Side-chain changes in a minibinder against an Imm26 family immunity protein

The starting design was a 79-residue minibinder that laid its first and third helices against its target, an Imm26 family immunity protein from Curtobacterium herbarum.

Target sequence: MSARLPGIEPVHAGDVFAIPVDSHRAYIGQVIAKTVGSLYVVVFDWIENDPEHIPRFSQVPDADPLFATLTLDSRFRPGMWKVVGRADPDTDRFLPAFSYGTIDPERVRITNFFDTVHRDATPDEAAAIPTREYRSPMRLEKAIRAREGLVPHLPSYDEMTYRPTPTSASIFGS

Starting binder sequence: DKFLRFIKELFKLAKEAIADSDLDPETQEEILFKVKKKIKKVLEKFRGSSNYKIVAPQLIKEINEFILKIELLAEKKKK

Here is the predicted structure of the unmutated complex.
């Protein structure tokens, strides 16, 4: 796989990437989708010593997720996180639905990941479907480092822990 | 309401990146002031802020560039 020059090539949906933990190891993640200048990423329970040569690369999208979040490309562009390949992302599995609206739970609305369909939430959906929240790439990396015992764990890192929340596919079909 | 929540979320994101930078408190305050100023400039450019589809990509672009600068500065301090 070719090295990427920082700041020249955009990140694409399906890109498989490496987040360094230390000088020898990296966690493997994937860009699941892009929306409104941001990325939805999943970091898998998958560690490589040589992330540019991943055995069974095609199995990465099926791995167990550790973290998921909306984020930005600010660590991709300078090369701190390296794209190591591309595979079809499991968008049906991973893309969440999102809620928005007033503080009144009877007026909560929900939308699919891409913000193309909208409706009122049921009370159960209002309780279960998260709001659209972003986390910096640095915070995601710190959550990974905390998992490895390299920095203290903070409760805010748990906000990125993958949970099987209602998906866009399960709620809206897409 | 959706647009206002989006702006609050982007400001929260910037504040989180500043806090995670481990920069000294005085530098963090200076950076926070610059972020507030930049958000205000973008909102003034698009007066009324009712055009979510037009304003949101521009706001994310500006925040993304700001966060990139914070993350680069934080990486230099760690080395």
């Amino acid at each position: 796989m070719s090295a990427r020059l920082p700041g020249i090539e955009p990140v694409h949906a399906g890109d498989v990437f490496a987040i360094p933990v230390d000088s020898h190891r990296a966690y493997i993640g994937q860009v699941i989708a892009k929306t409104v200048g941001s990325l939805y990423v999943v970091v898998f329970d998958w560690i490589e010593n040589d992330p540019e040569h991943i055995p069974r690369f095609s199995q990465v999208p099926d791995a167990d997720p550790l973290f998921a979040t909306l984020t930005l490309d600010s660590r991709f562009r300078p090369g701190m996180w390296k794209v190591v390949g591309r595979a079809d992302p499991d968008t049906d599995r991973f893309l969440p639905a999102f809620s928005y609206g007033t503080i009144d739970p009877e007026r909560v609305r929900i939308t699919n990941f891409f913000d193309t369909v909208h409706r009122d939430a049921t009370p159960d959906e209002a309780a279960a479907i998260p709001t659209r929240e972003y986390r910096s790439p640095m915070r995601l990396e710190k959550a990974i480092r905390a998992r490895e015992g390299l920095v203290p764990h903070l409760p805010s890192y748990d906000e990125m822990t993958y949970r099987p929340t209602p998906t866009s596919a399960s709620i809206f079909g897409s | 309401d959706k647009f206002l929540r989006f702006i609050k979320e982007l400001f929260k994101l910037a504040k989180e990146a500043i806090a995670d930078s481990d920069l000294d408190p005085e530098t963090q305050e200076e950076i926070l002031f610059k972020v507030k100023k930049k958000i205000k400039k973008v909102l003034e450019k698009f007066r009324g802020s009712s055009n979510y589809k037009i304003v949101a990509p521009q706001l994310i672009k500006e925040i993304n560039e700001f966060i990139l600068k914070i993350e680069l500065l934080a990486e230099k301090k760690k080395k």

Helix 1 followed the target from E133 to K142, while helix 3 ran from the target's V36 and G37 across the stretch from L72 to M80. Nothing was measured in a laboratory: every structure and every outcome here was computed.

1. The first variant carried A74P, late in helix 3, where alanine had only grazed the target's M138. It came out far behind the starting design in the prediction. Proline found no lasting contact, and the binder's E71 lost its hydrogen bond to the target's M138 backbone. Lacking a backbone amide hydrogen, proline probably disturbed the helix.

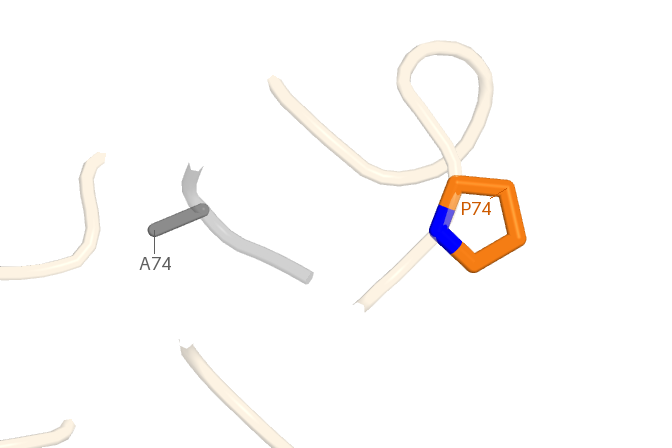
A74P, with the old binder overlaid on the new pose, the old side chain gray and the new orange; target residues, blue in other close-ups, are too distant to appear. Only one of the repeated predictions is pictured each time, with dashes for its possible hydrogen bonds; the text goes by what most predictions agree on, which may be fewer bonds.

2. E71T replaced a helix 3 glutamate that had formed a salt bridge with the target's R75 and hydrogen bonds with its S74 and M138 backbone. The prediction hardly moved, and glutamate stayed. Threonine rested against the target's M80, while the binder's E16 gained hydrogen bonds to target S136, which may have offset the losses.

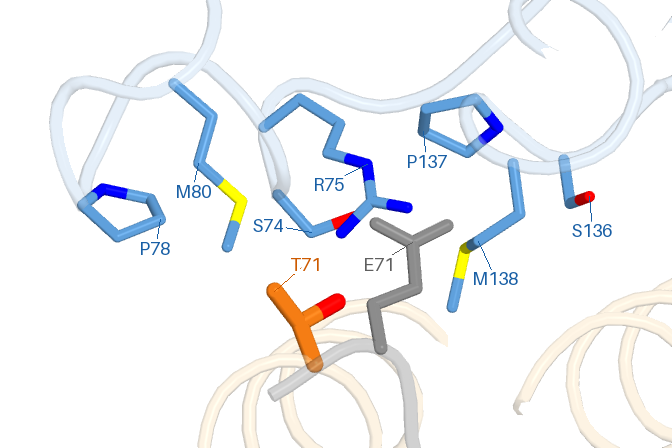
E71T among the target's S74, R75, M80 and M138.

3. On helix 1, L13A shortened a leucine nestled among the target's L72, Y134, R135 and S136. This was computed to be strongly unfavorable. Alanine only brushed that patch, and the binder's N64 lost its hydrogen bond to target D73. A lone methyl group likely left too much of the space unfilled.

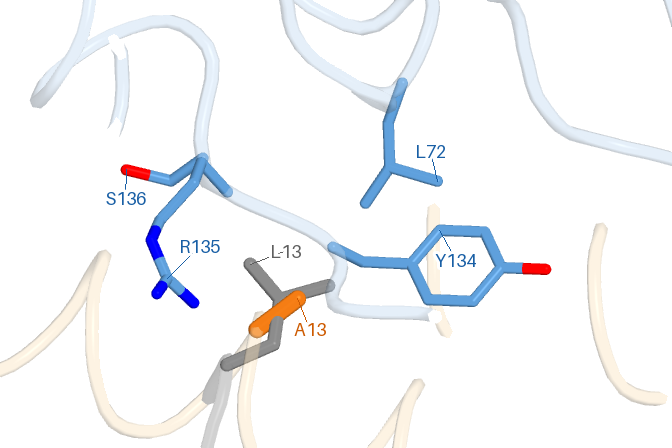
L13A beside the target's L72, Y134, R135 and S136.

4. L13W put tryptophan in place of the same leucine, against the target's L72 and Y134 through S136. The variant fell far behind in the prediction. No reliable binding arrangement emerged, so new contacts could not be assigned, but the broad, rigid ring may have been too bulky.

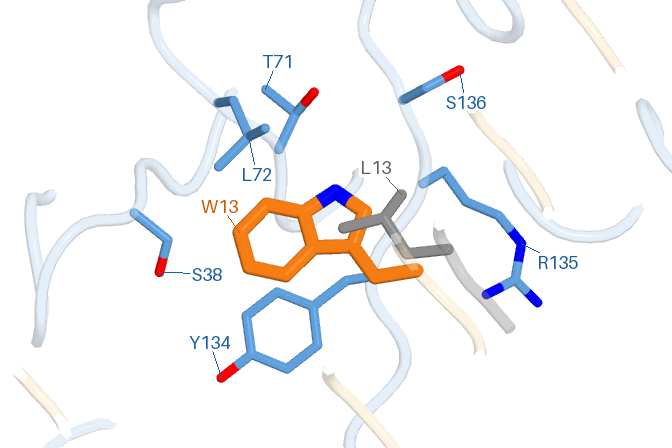
L13W with the target's S38, L72, Y134 and S136.

5. Farther along helix 1, D20W replaced an aspartate that had paired with the target's R139 and lain against its M138 and K142. The computed effect was heavily unfavorable, and the binder could not be placed with confidence. Trading a small acid for a large aromatic probably suited this positively charged patch poorly.

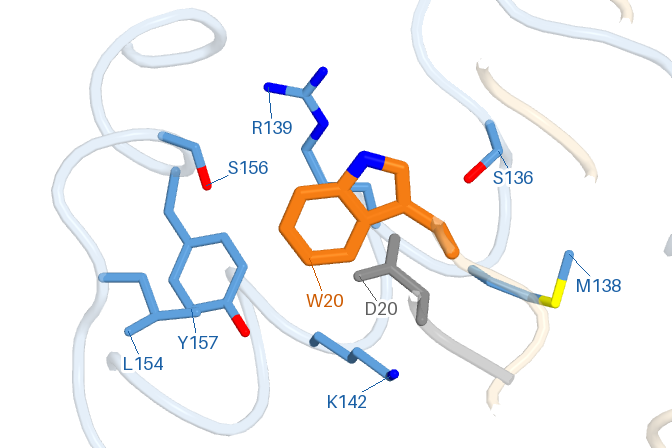
D20W near the target's M138, R139 and K142.

6. A74M returned to the helix 3 alanine at the fringe of the target's M138. In the prediction it landed far behind, with no dependable pose. Methionine generally suits helices, so a lack of room was one possible cause, though there were no contacts to confirm it.

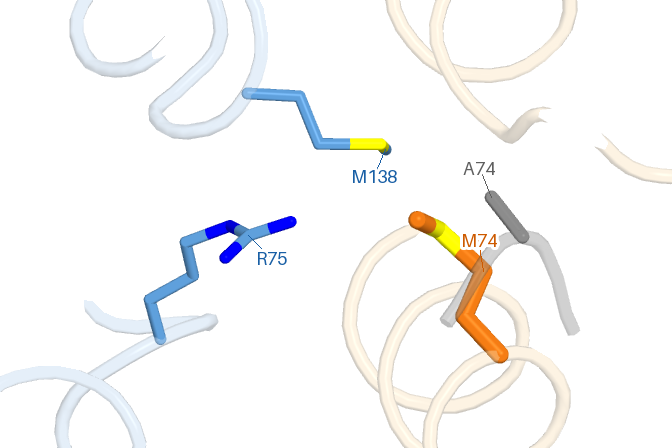
A74M with the target's R75 and M138.

7. In the middle of helix 3, N64D changed an asparagine that had touched the target's L72 and hydrogen-bonded to its D73. The substitution was computed to be very unfavorable, leaving the binder's placement uncertain. Aspartate has a similar shape, but it would lose the amide's hydrogen-bond donor and set a negative charge beside target D73, a plausible source of repulsion.

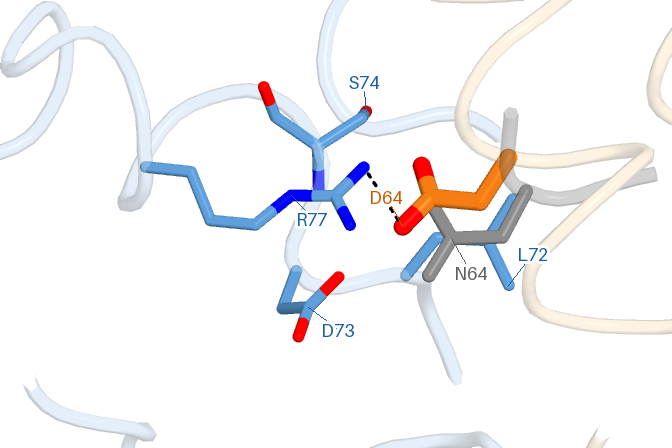
N64D beside the target's L72, D73, S74 and R77.

8. One helical turn earlier, I60M replaced an isoleucine resting on the target's V36 and G37. This variant came out ahead in the prediction and became the running best. Methionine gave up target V36, kept G37 and reached L72 and Y134. Its longer, unbranched chain apparently let it join the hydrophobic patch that the binder's L13 also touched.

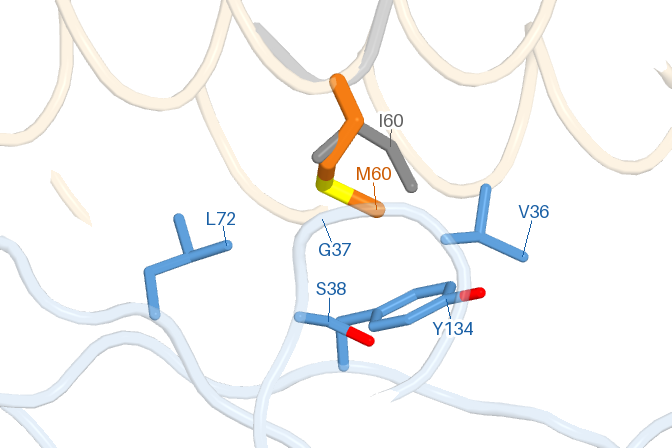
I60M among the target's V36, G37, L72 and Y134.

9. With M60 carried forward, A17L enlarged a helix 1 alanine that had lightly touched the target's S136 and M138. It finished behind the running best in the prediction. Leucine pressed against both residues, but the binder's E71 lost its hydrogen bond to the target's M138 backbone. The added bulk may have nudged the neighboring interface out of place.

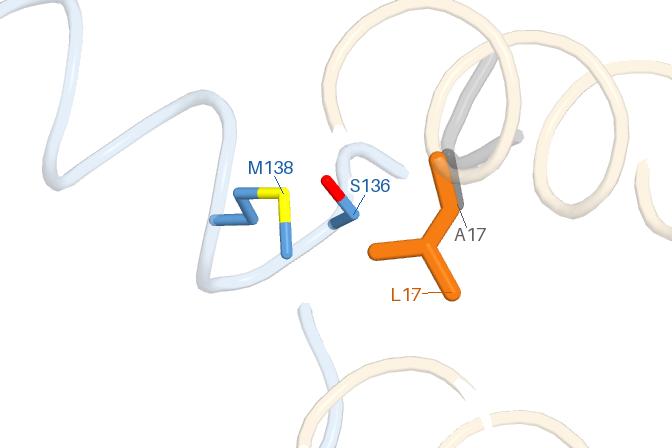
A17L next to the target's S136 and M138.

10. L13R brought a positive charge to the site where leucine had met the target's L72 and Y134 through S136. The change was computed to be unfavorable. Arginine hydrogen-bonded to the target's G37 backbone and kept contact with its Y134, but leucine's other contacts disappeared, as did the salt bridge from binder K2 to target D115. New polar contacts seemingly could not repay the lost hydrophobic packing.

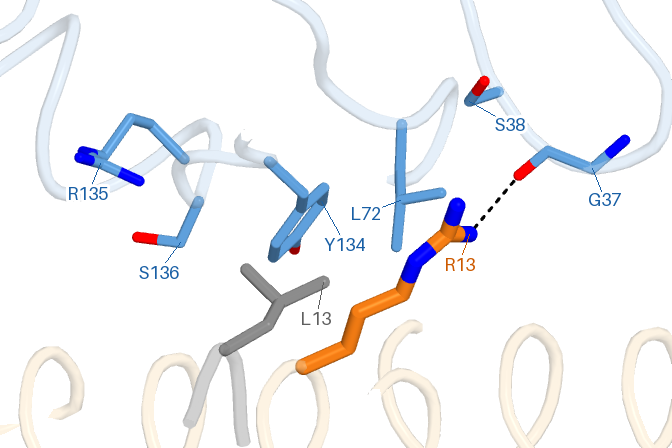
L13R with the target's G37, L72, Y134 and R135.

11. On helix 3, L68S removed a leucine lying across the target's S74 and P78. The result was about level in the prediction, so leucine remained. Serine hydrogen-bonded to the target's R77, while the binder's E65 lost its salt bridge to that arginine. Gains and losses may have roughly cancelled.

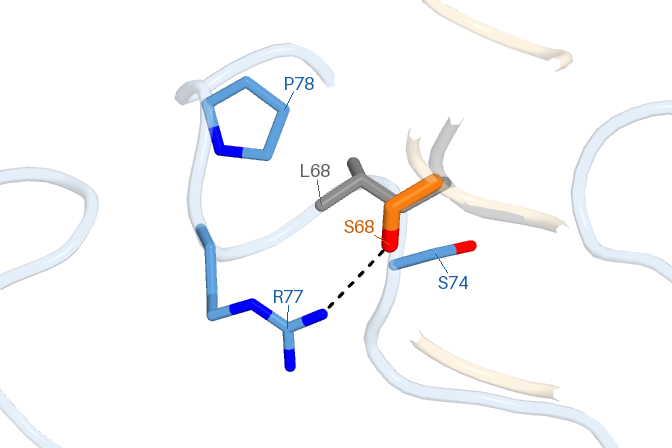
L68S beside the target's S74, R77 and P78.

12. E9D shortened a helix 1 glutamate that had sat near another acid, the target's E133. It was computed to be essentially neutral and was not kept. Aspartate lay against the target's Y134 and was no longer close to that like charge. The contacts did not explain why this brought no gain.

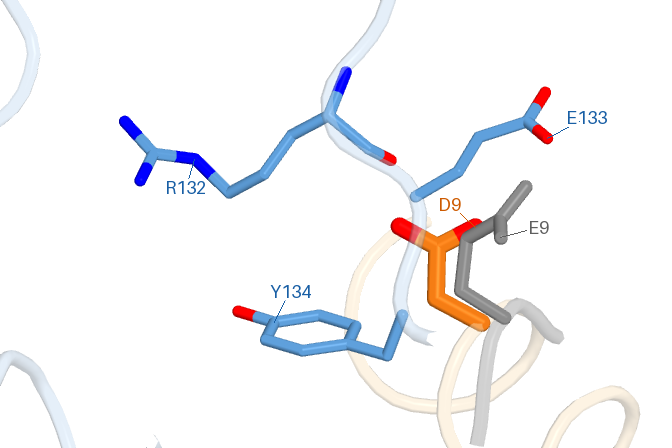
E9D near the target's R132, E133 and Y134.

13. I67Y introduced an aromatic ring on helix 3, where isoleucine had leaned on the target's L72. The prediction put it far behind the running best. Tyrosine kept that contact and reached the target's S136 and P137, but the binder's N64 lost its hold on target L72 and D73. The ring probably gained its contacts by displacing more useful ones.

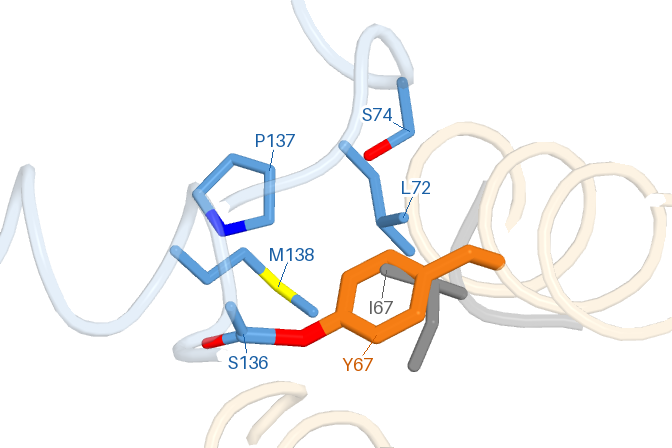
I67Y among the target's L72, S136 and P137.

14. L13M exchanged the leucine among the target's L72, Y134, R135 and S136 for methionine. Computed to be favorable, it joined M60 in the running best. Methionine kept the same partners, while hydrogen bonds appeared from the binder's E9, N64 and E71 to the target's Y134 backbone, R77 and S74, respectively. A flexible hydrophobic chain of similar volume may have let both helices settle more comfortably.

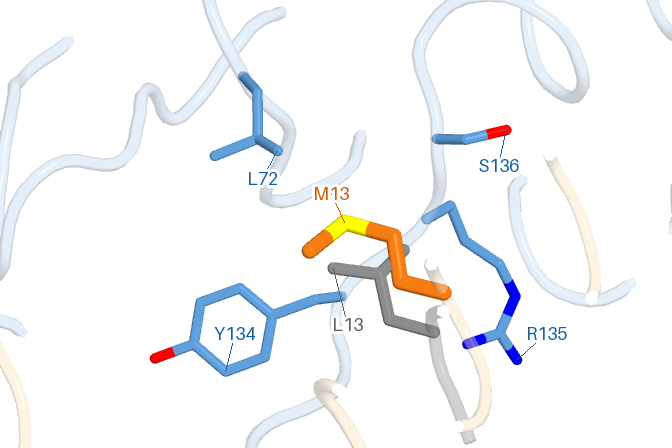
L13M with the target's L72, Y134, R135 and S136.

15. At the start of helix 1, K2R replaced a lysine that had formed a salt bridge with the target's D115. The prediction showed little difference, and lysine stayed. Arginine preserved the bridge and touched the target's Y100, but also approached its positively charged R132, perhaps cancelling any benefit.

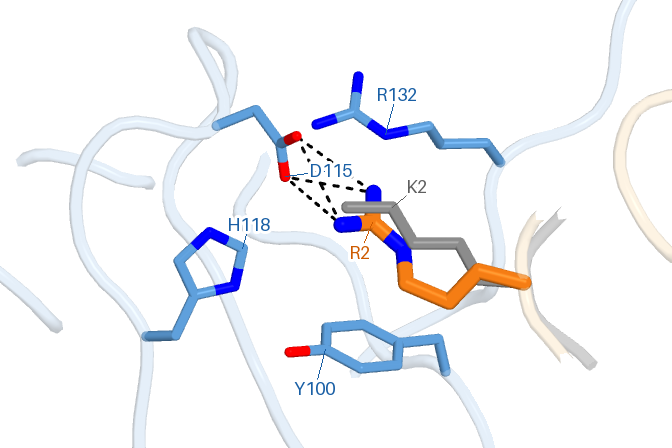
K2R near the target's Y100, D115 and R132.

16. L68I swapped the helix 3 leucine on the target's S74 and P78 for its isomer. This variant came out behind in the prediction. Isoleucine touched target S74 and R77 but left P78, and the binder's N64 lost its hydrogen bond to target R77. Since serine had been tolerated in an earlier design, the likelier problem was branching close to the backbone, crowding that arginine.

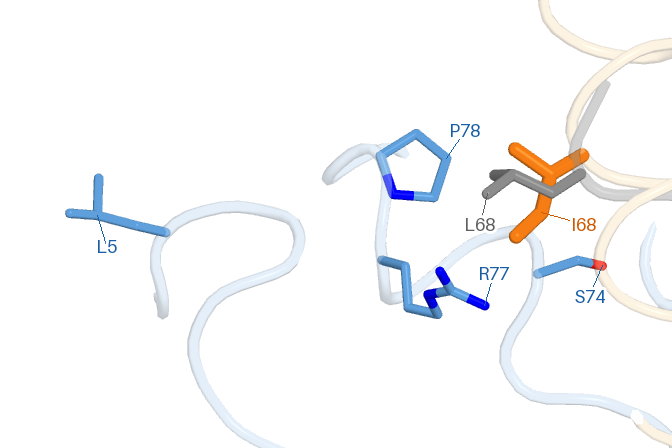
L68I beside the target's S74, R77 and P78.

The best design overall carried L13M+I60M and came out ahead of the start in the prediction, with a confidently modelled interface.

Final binder sequence: DKFLRFIKELFKMAKEAIADSDLDPETQEEILFKVKKKIKKVLEKFRGSSNYKIVAPQLMKEINEFILKIELLAEKKKK

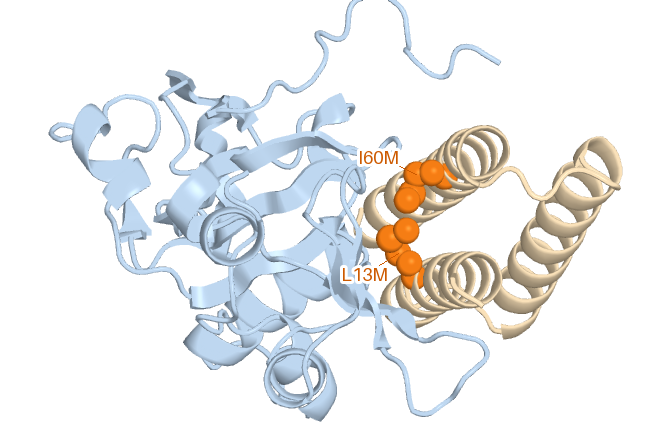
The final complex, with the target pale blue, the binder pale orange and the side chains of L13M+I60M as orange spheres.

What the predictions favored against this target was hydrophobic packing on its L72 and Y134, supplied by flexible, medium-sized side chains at binder positions 13 and 60. Methionine did best among the residues tried at both. Around that core, they favored keeping the binder's isoleucine at 67, a neutral amide at 64 facing target D73 and R77, and a small acid at 20 facing target R139 and K142. Binder positions 2, 9 and 71 each tolerated the one alternative tried, and 68 accepted leucine or serine.

The predictions argued against a tiny, bulky aromatic or positively charged residue at binder position 13, large rings at 20 or 67, an acid at 64 and isoleucine at 68. They also favored leaving alanine at 17 and 74, even though neither made much contact. At 17 and 67, larger side chains touched more of the target and still fell behind, which suggested that added contact was worthwhile only when the surrounding interface could accommodate it.